The site on this target, a peptidase inhibitor of family I36 from Stackebrandtia albiflava, poses a mixed chemical problem. Its strands expose hydrophobic and aromatic side chains, while the adjoining loops carry charged and polar groups that are costly to bury without partners. The binder, a nanobody, has to accommodate both. All structures and outcomes described here are computed, and none was measured in an assay.

Target sequence: MNTIRITRAAAVAAAVAAVTLSSPATAQAAPTEQLPPGVIALNDGEPCPDRTFCLYRDYSWQGPAFGIAEGYDVNLNHFDMGDTVSSWYNRTEMTAVITDVETMNYVILDPGMWMEESVVTNDTADWVTWRP

Starting nanobody: QVQLVESGGGLVQAGGSLRLSCTASGRNFSLLFVAWFRQAPGKEREFLATVHLSVGFTYYMDSVKGRFTISRDKGKNTVYLQMDSLKPEDTAVYYCTALAAGPDVEVYWGQGTQVTVSS

Predicted starting complex, target first:
């Protein structure tokens, strides 16, 4: 039996460490993240479904992808797509507006339109919003 | 066309407060985002804060977080920047900007209002 005294800060860390021996959320931490309302995950390179605004990490609609339902305003930073989108495809019937709020730079993507890259917003886009 | 007019600037002693107003006028438009920027003499224009007008999400730069508060009235055509604990380093021209949807989607800028903080 170890007789070494543990300070209050070390005791808190030791209590956490003891919990980590049996139950740390090591395996569970990754699956707890939820997508924002109106956002679905797509398979890598999955063709953009009808009535969906699609975001792809790679050019030419390749790589990890997500879809946004029309009319849902989405903060891209909330699901790890901020600054990482390389191609966009608007298969909805609403005009999407892609905005970098720190610069107020924006791109408009009308229904049916696509964009492989925008030097204005692809590296810094924060939000997808919609023209009412 | 949308016009933005800032007001509420002026001279204030360090530690004091000011409230800036940004009023949008025009017809057949909706504001999507409103942001405040400032520019001190000889410096680049810097972003301060933004508000998403439909959702109410706000975001602030660290340099003003806790001292500045962006808010809006219930009509959504006036946005405020409450500036507390002002420092001489806050001396600048303050600009309101908005992303607005009407017949087109465009960004608009106000002409600016001077804020001077004396020590």
């Amino acid at each position: 039996m170890n007789t070494i005294r543990i300070t209050r800060a070390a005791a808190v860390a030791a209590a956490v460490a003891a919990v980590t021996l049996s139950s740390p959320a090591t395996a569970q931490a990754a699956p707890t993240e939820q997508l924002p309302p109106g956002v679905i995950a797509l398979n890598d390179g999955e063709p953009c479904p009808d009535r969906t605004f699609c975001l792809y990490r790679d050019y030419s609609w390749q790589g990890p992808a997500f879809g946004i339902a029309e009319g849902y305003d989405v903060n891209l930073n909330h699901f790890d797509m901020g600054d990482t989108v390389s191609s966009w495809y608007n298969r909805t019937e609403m005009t999407a507006v892609i905005t970098d709020v720190e610069t107020m730079n924006y791109v408009i993507l009308d229904p049916g339109m696509w964009m492989e890259e925008s030097v204005v917003t692809n590296d810094t886009a924060d939000w997808v919003t919609w023209r009412p | 066309q949308v016009q933005l007019v800032e007001s509420g600037g002026g001279l204030v002693q360090a530690g004091g407060s000011l409230r800036l107003s940004c009023t949008a006028s025009g017809r057949n438009f909706s504001l999507l985002f409103v942001a405040w920027f400032r520019q001190a003499p000889g410096k680049e224009r810097e972003f301060l804060a933004t508000v998403h007008l439909s959702v109410g999400f706000t975001y602030y730069m660290d340099s003003v977080k806790g001292r500045f508060t962006i808010s809006r009235d219930k009509g959504k055509n006036t946005v405020y920047l409450q500036m507390d604990s002002l420092k001489p380093e806050d001396t600048a021209v303050y600009y309101c900007t908005a992303l607005a949807a009407g017949p087109d989607v465009e960004v608009y800028w106000g002409q600016g209002t001077q804020v001077t903080v004396s020590s």

Residues are numbered sequentially along each chain, without an antibody numbering scheme. Every mutation is in the binder, and each mutant is compared with the reference, the best design up to that point.

## Y59T and V105Y

In CDR2, Y59 hydrogen-bonds to target E102; in CDR3, V105 rests against target V97, Y106, I108 and R131. Mutating both is expected to reduce affinity greatly. Y105 adds hydrogen bonds to the backbone of target W130 and R131, but T59 makes no steady contact. Losing the E102 bond may outweigh those gains, although the two mutations cannot be separated.

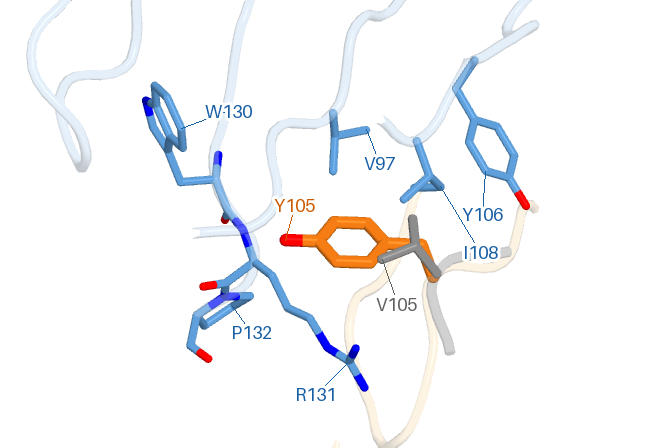
V105Y near target V97, Y106, I108, W130 and R131, with the old side chain gray, the new one orange and target residues blue. Only one of the repeated predictions is pictured each time, with dashes for its possible hydrogen bonds; the text counts only contacts that most of the models share.

## F33I

F33, in CDR1, lies on target T99, V101, W127 and T129. The isoleucine mutant is predicted to bind more tightly and becomes the reference. I33 keeps those partners and adds target M104, suggesting that a branched aliphatic chain fits this surface better than a flat ring.

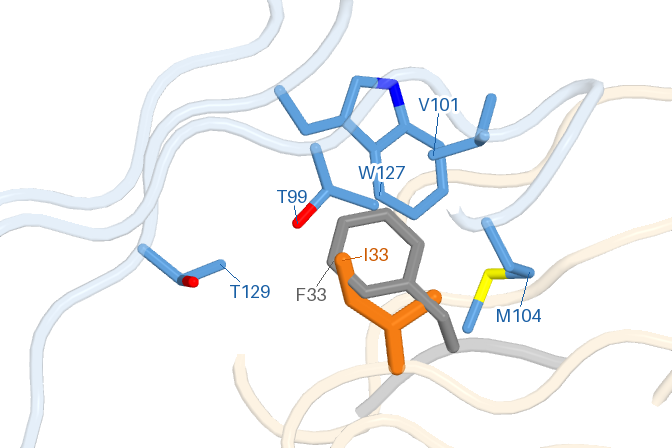
F33I with target T99, V101, M104, W127 and T129.

## F57E and E106A

F57, in CDR2, contacts target D73, V74, N75, H78 and W127, whereas E106, in CDR3, only grazes target Y106. The double mutant comes out ahead in the prediction, and both mutations are carried forward. E57 hydrogen-bonds to target N75 and H78 while still touching W127; A106 remains peripheral. A carboxylate plausibly suits this polar patch, though E106A may also contribute.

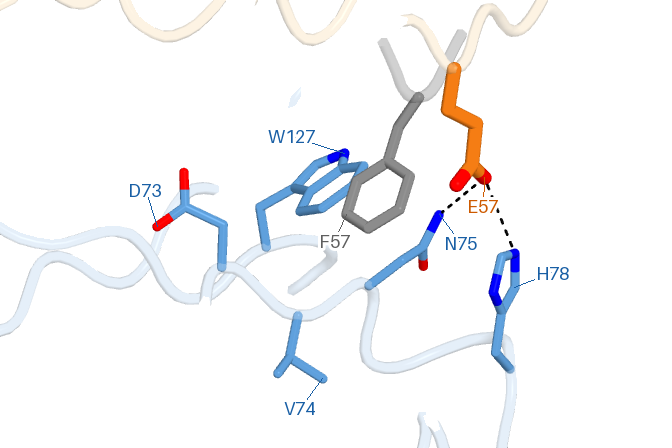
F57E with target D73, V74, N75, H78 and W127.

## E57D

This mutation shortens the side chain that bonds to target N75 and H78 by one methylene. It is predicted to impair binding, so glutamate stays. D57 touches target W127 but forms neither hydrogen bond. With charge unchanged, the likely explanation is insufficient reach.

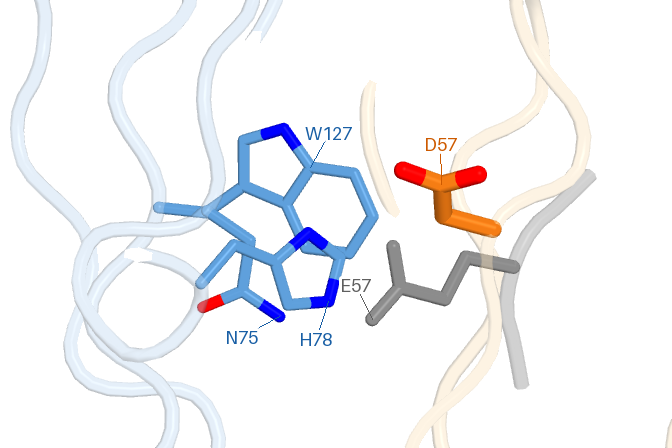
E57D with target N75, H78 and W127.

## I33F and V105W

In the current reference, I33 contacts target T99, M104 and W127, and V105 contacts target V97 and R131. Placing aromatics at both positions is far inferior by the score. F33 gives up target M104, while W105 spreads onto target Y106, I108 and W130. Restoring phenylalanine probably explains part of the loss, and the broader contact at 105 does not rescue it.

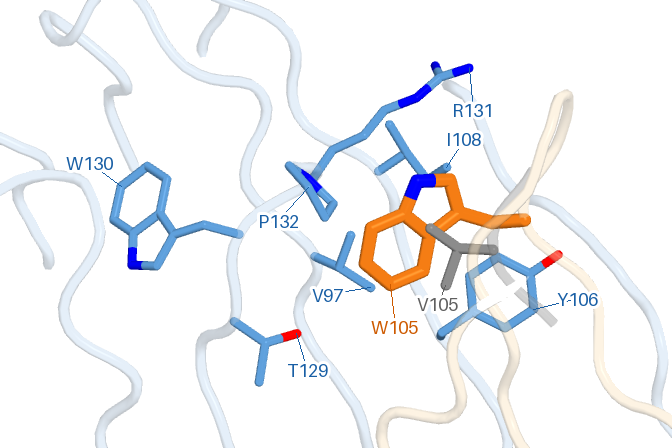
V105W with target V97, Y106, I108, W130 and R131.

## S54T and A98E

Both original residues are marginal to the interface: S54, in CDR2, brushes target D73, and A98, in CDR3, brushes target M104. The mutant falls far behind in the prediction. It yields no reliable model of the complex, so contacts cannot explain the result or assign it to either mutation.

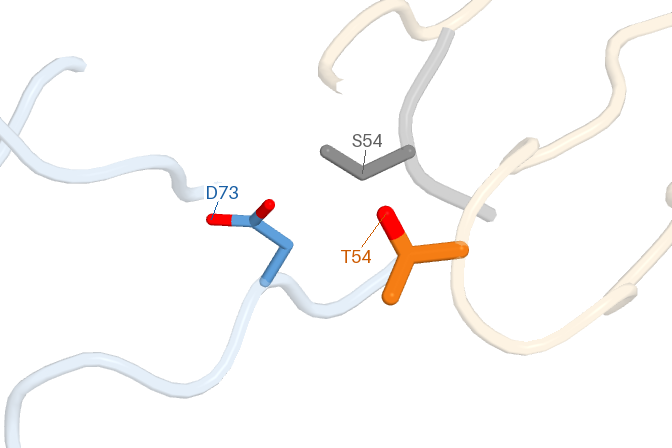
S54T beside target D73.

## T97W

T97, at the base of CDR3, sits against target M104. Tryptophan here is expected to reduce affinity sharply. W97 still touches M104, but framework F37 loses target E102 and T103, and binder H52 loses its hydrogen bond to target D73. The bulky indole appears to shift the surrounding interface.

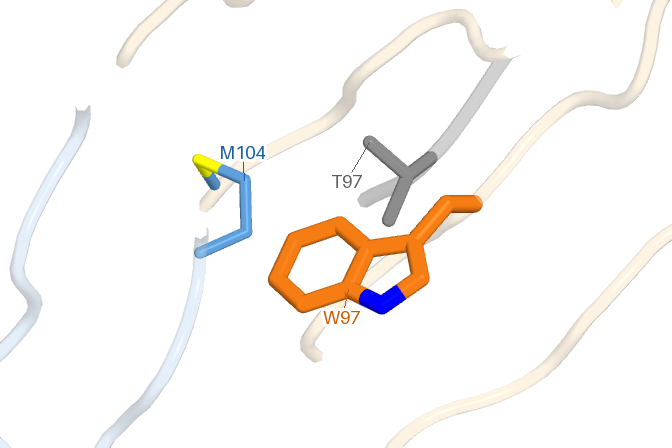
T97W beside target M104.

## I33V

Valine removes one carbon from the side chain that spans target T99, M104 and W127. The mutant is predicted to bind more weakly. Of those partners V33 retains only W127, and binder A35 also loses target M104. Isoleucine seems to occupy a useful middle size between valine and phenylalanine.

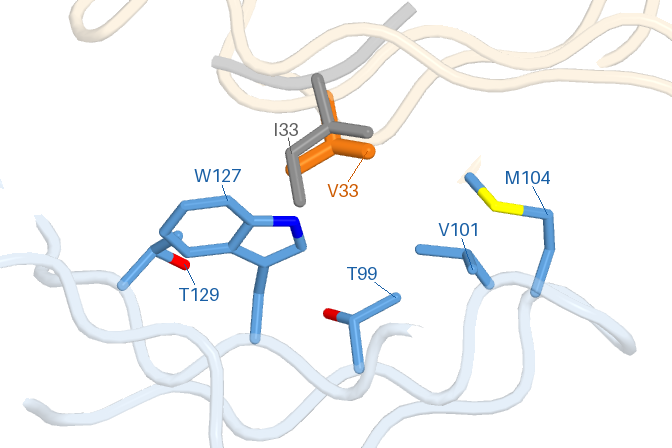
I33V with target T99, V101, M104, W127 and T129.

## V107W

V107, in CDR3, lies against target M104 and Y106. Tryptophan leaves predicted affinity essentially unchanged and is not adopted. W107 adds hydrogen bonds to target T99 and the M104 backbone, but binder I33, A35 and F37 each lose a contact. The gains and losses may simply cancel.

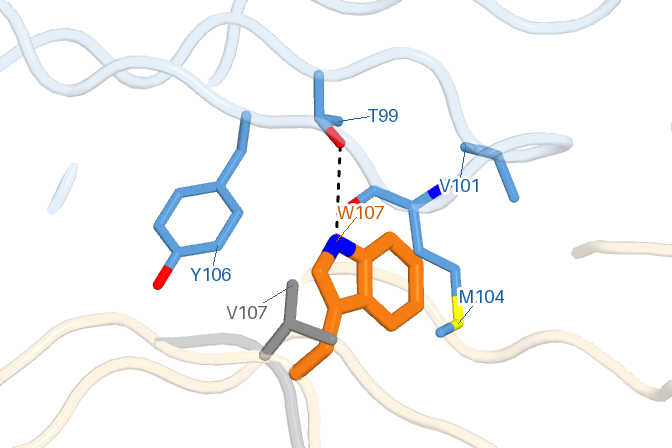
V107W with target T99, V101, M104 and Y106.

## H52N and A98D

H52, in CDR2, hydrogen-bonds to target D73 and leans on target W127; A98 has only its faint contact with target M104. This pair is predicted to impair binding severely, and no dependable pose emerges. An acid at 98 is shared with the S54T and A98E mutant, which makes it a suspect, but neither mutant isolates it.

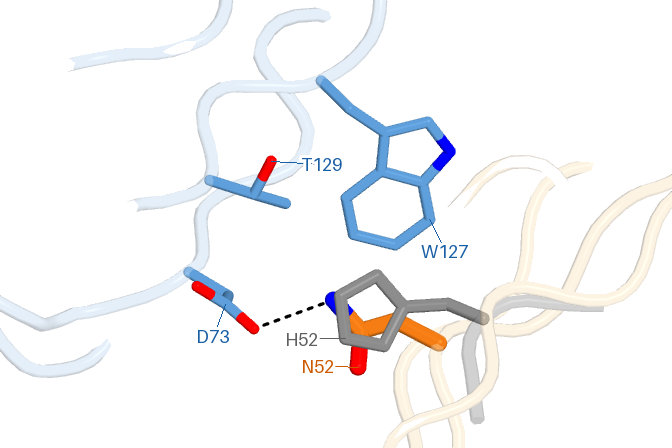
H52N with target D73, W127 and T129.

## L99W

Binder L99, in CDR3, covers target V97 and Y106. By the score, the tryptophan mutant is markedly inferior. W99 keeps target V97 but trades Y106 for T99, while binder I33 and A35 lose target T99 and M104, respectively. The large ring probably disturbs its neighbours' packing.

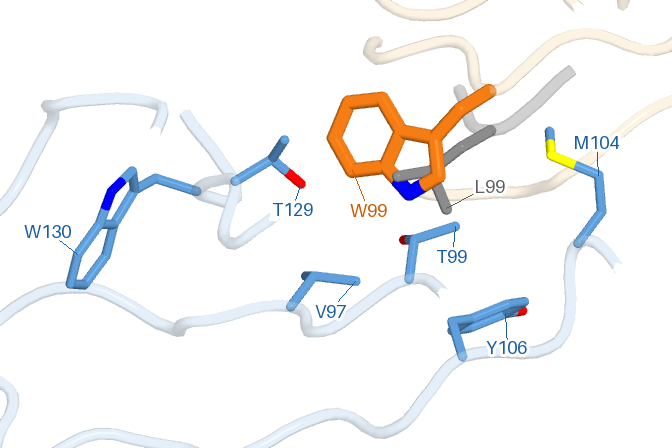
L99W with target V97, T99, M104 and Y106.

## A35T

A35, at the end of CDR1, touches target M104. Threonine comes out about level in the prediction, and alanine is retained. T35 has the same partner, suggesting room for a slightly larger residue but no benefit from it.

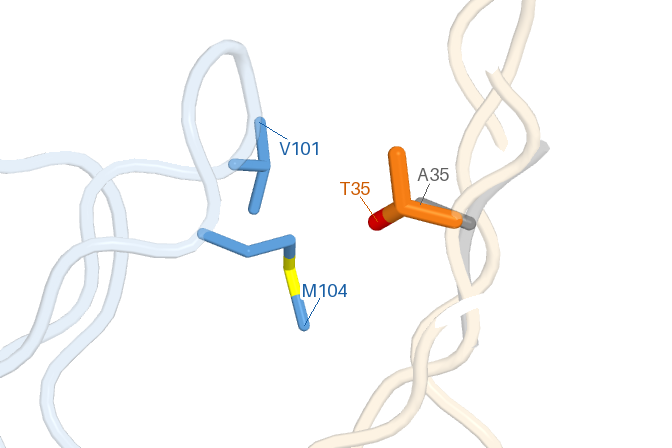
A35T near target V101 and M104, with the old binder laid onto the new pose.

## H52M

Methionine replaces the histidine that bonds to target D73 and contacts W127. The mutation is expected to enhance affinity and enters the reference. M52 lies along target D73, V74, N75 and W127, while binder S54 now hydrogen-bonds to D73 and binder L32 reaches target T129. The flexible chain may fit this surface better, with serine taking over the polar role.

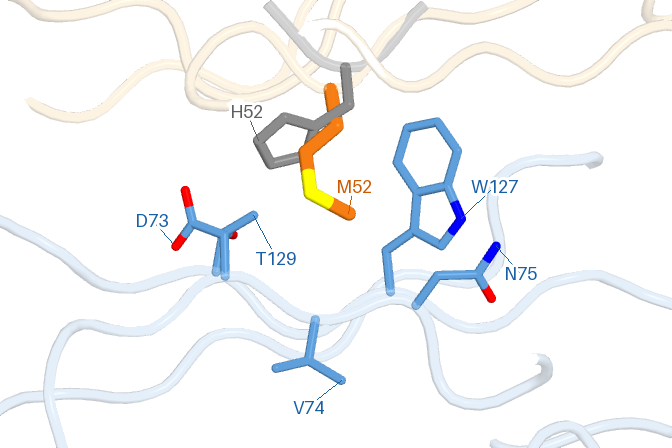
H52M with target D73, V74, N75, W127 and T129.

## V107Q

Here the valine against target M104 and Y106 becomes a polar amide. Predicted binding is about the same, so valine remains. Q107 scarcely meets either residue. Together with V107W, this implies that the position is permissive.

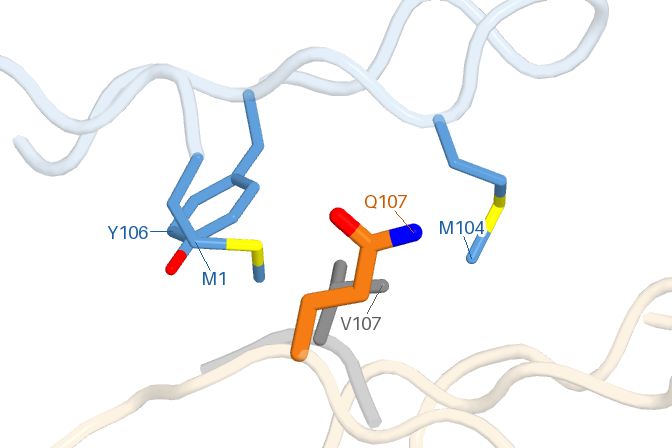
V107Q near target M104 and Y106.

## L99K

Lysine puts a positive charge in place of the leucine covering target V97 and Y106. The mutant is predicted to bind far more weakly. K99 turns toward target T99 and M104, and binder I33 and A35 lose contacts just as they did with L99W. Both results suggest that leucine's compact, nonpolar shape supports the nearby packing.

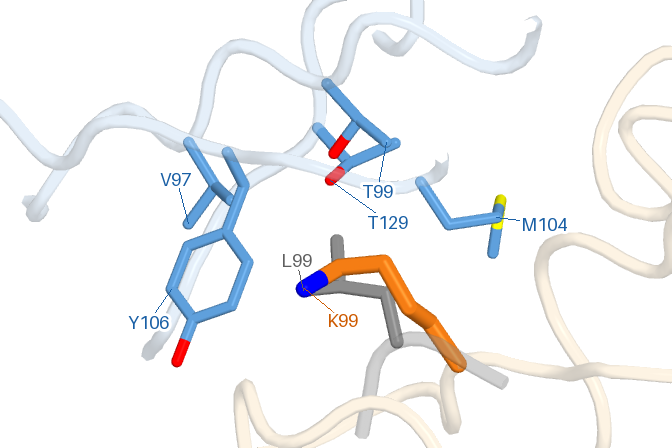
L99K with target V97, T99, M104 and Y106.

## What the target favors

The best design carries F33I, H52M, F57E and E106A. It comes out far ahead of the starting nanobody in the prediction, with a confidently modelled interface.

Final nanobody: QVQLVESGGGLVQAGGSLRLSCTASGRNFSLLIVAWFRQAPGKEREFLATVMLSVGETYYMDSVKGRFTISRDKGKNTVYLQMDSLKPEDTAVYYCTALAAGPDVAVYWGQGTQVTVSS

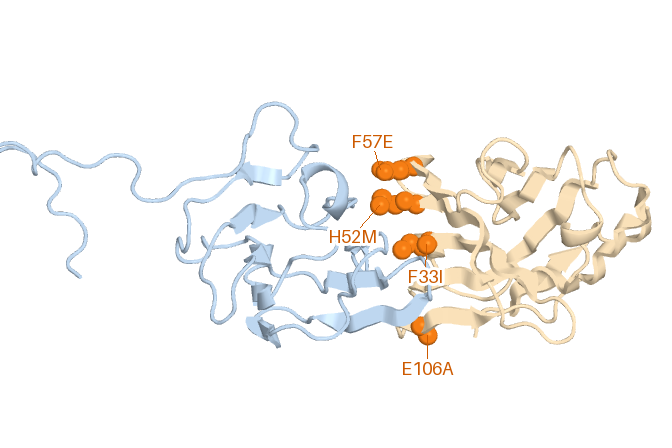
The final complex, with the target pale blue, the binder pale orange and side chains that differ from the start as orange spheres.

The predictions favor medium-sized nonpolar side chains over the target's strands: isoleucine at binder 33 against target T99, M104 and W127, and leucine at 99 against target V97 and Y106. Binder 97 appears to need a small residue beside target M104, which framework F37 also covers. Near target D73 to H78, the models prefer methionine at binder 52, with S54 bonding to D73, and a glutamate at 57 long enough to reach N75 and H78.

Binder Y59, bonded to target E102, and V105 seem worth keeping, although they were changed only in double mutants. Positions 35 and 107 tolerate the substitutions tried. The predictions argue against tryptophan at 97 or 99, lysine at 99, shorter side chains at 33 or 57 and, less certainly, acids at 98 or aromatics at 105.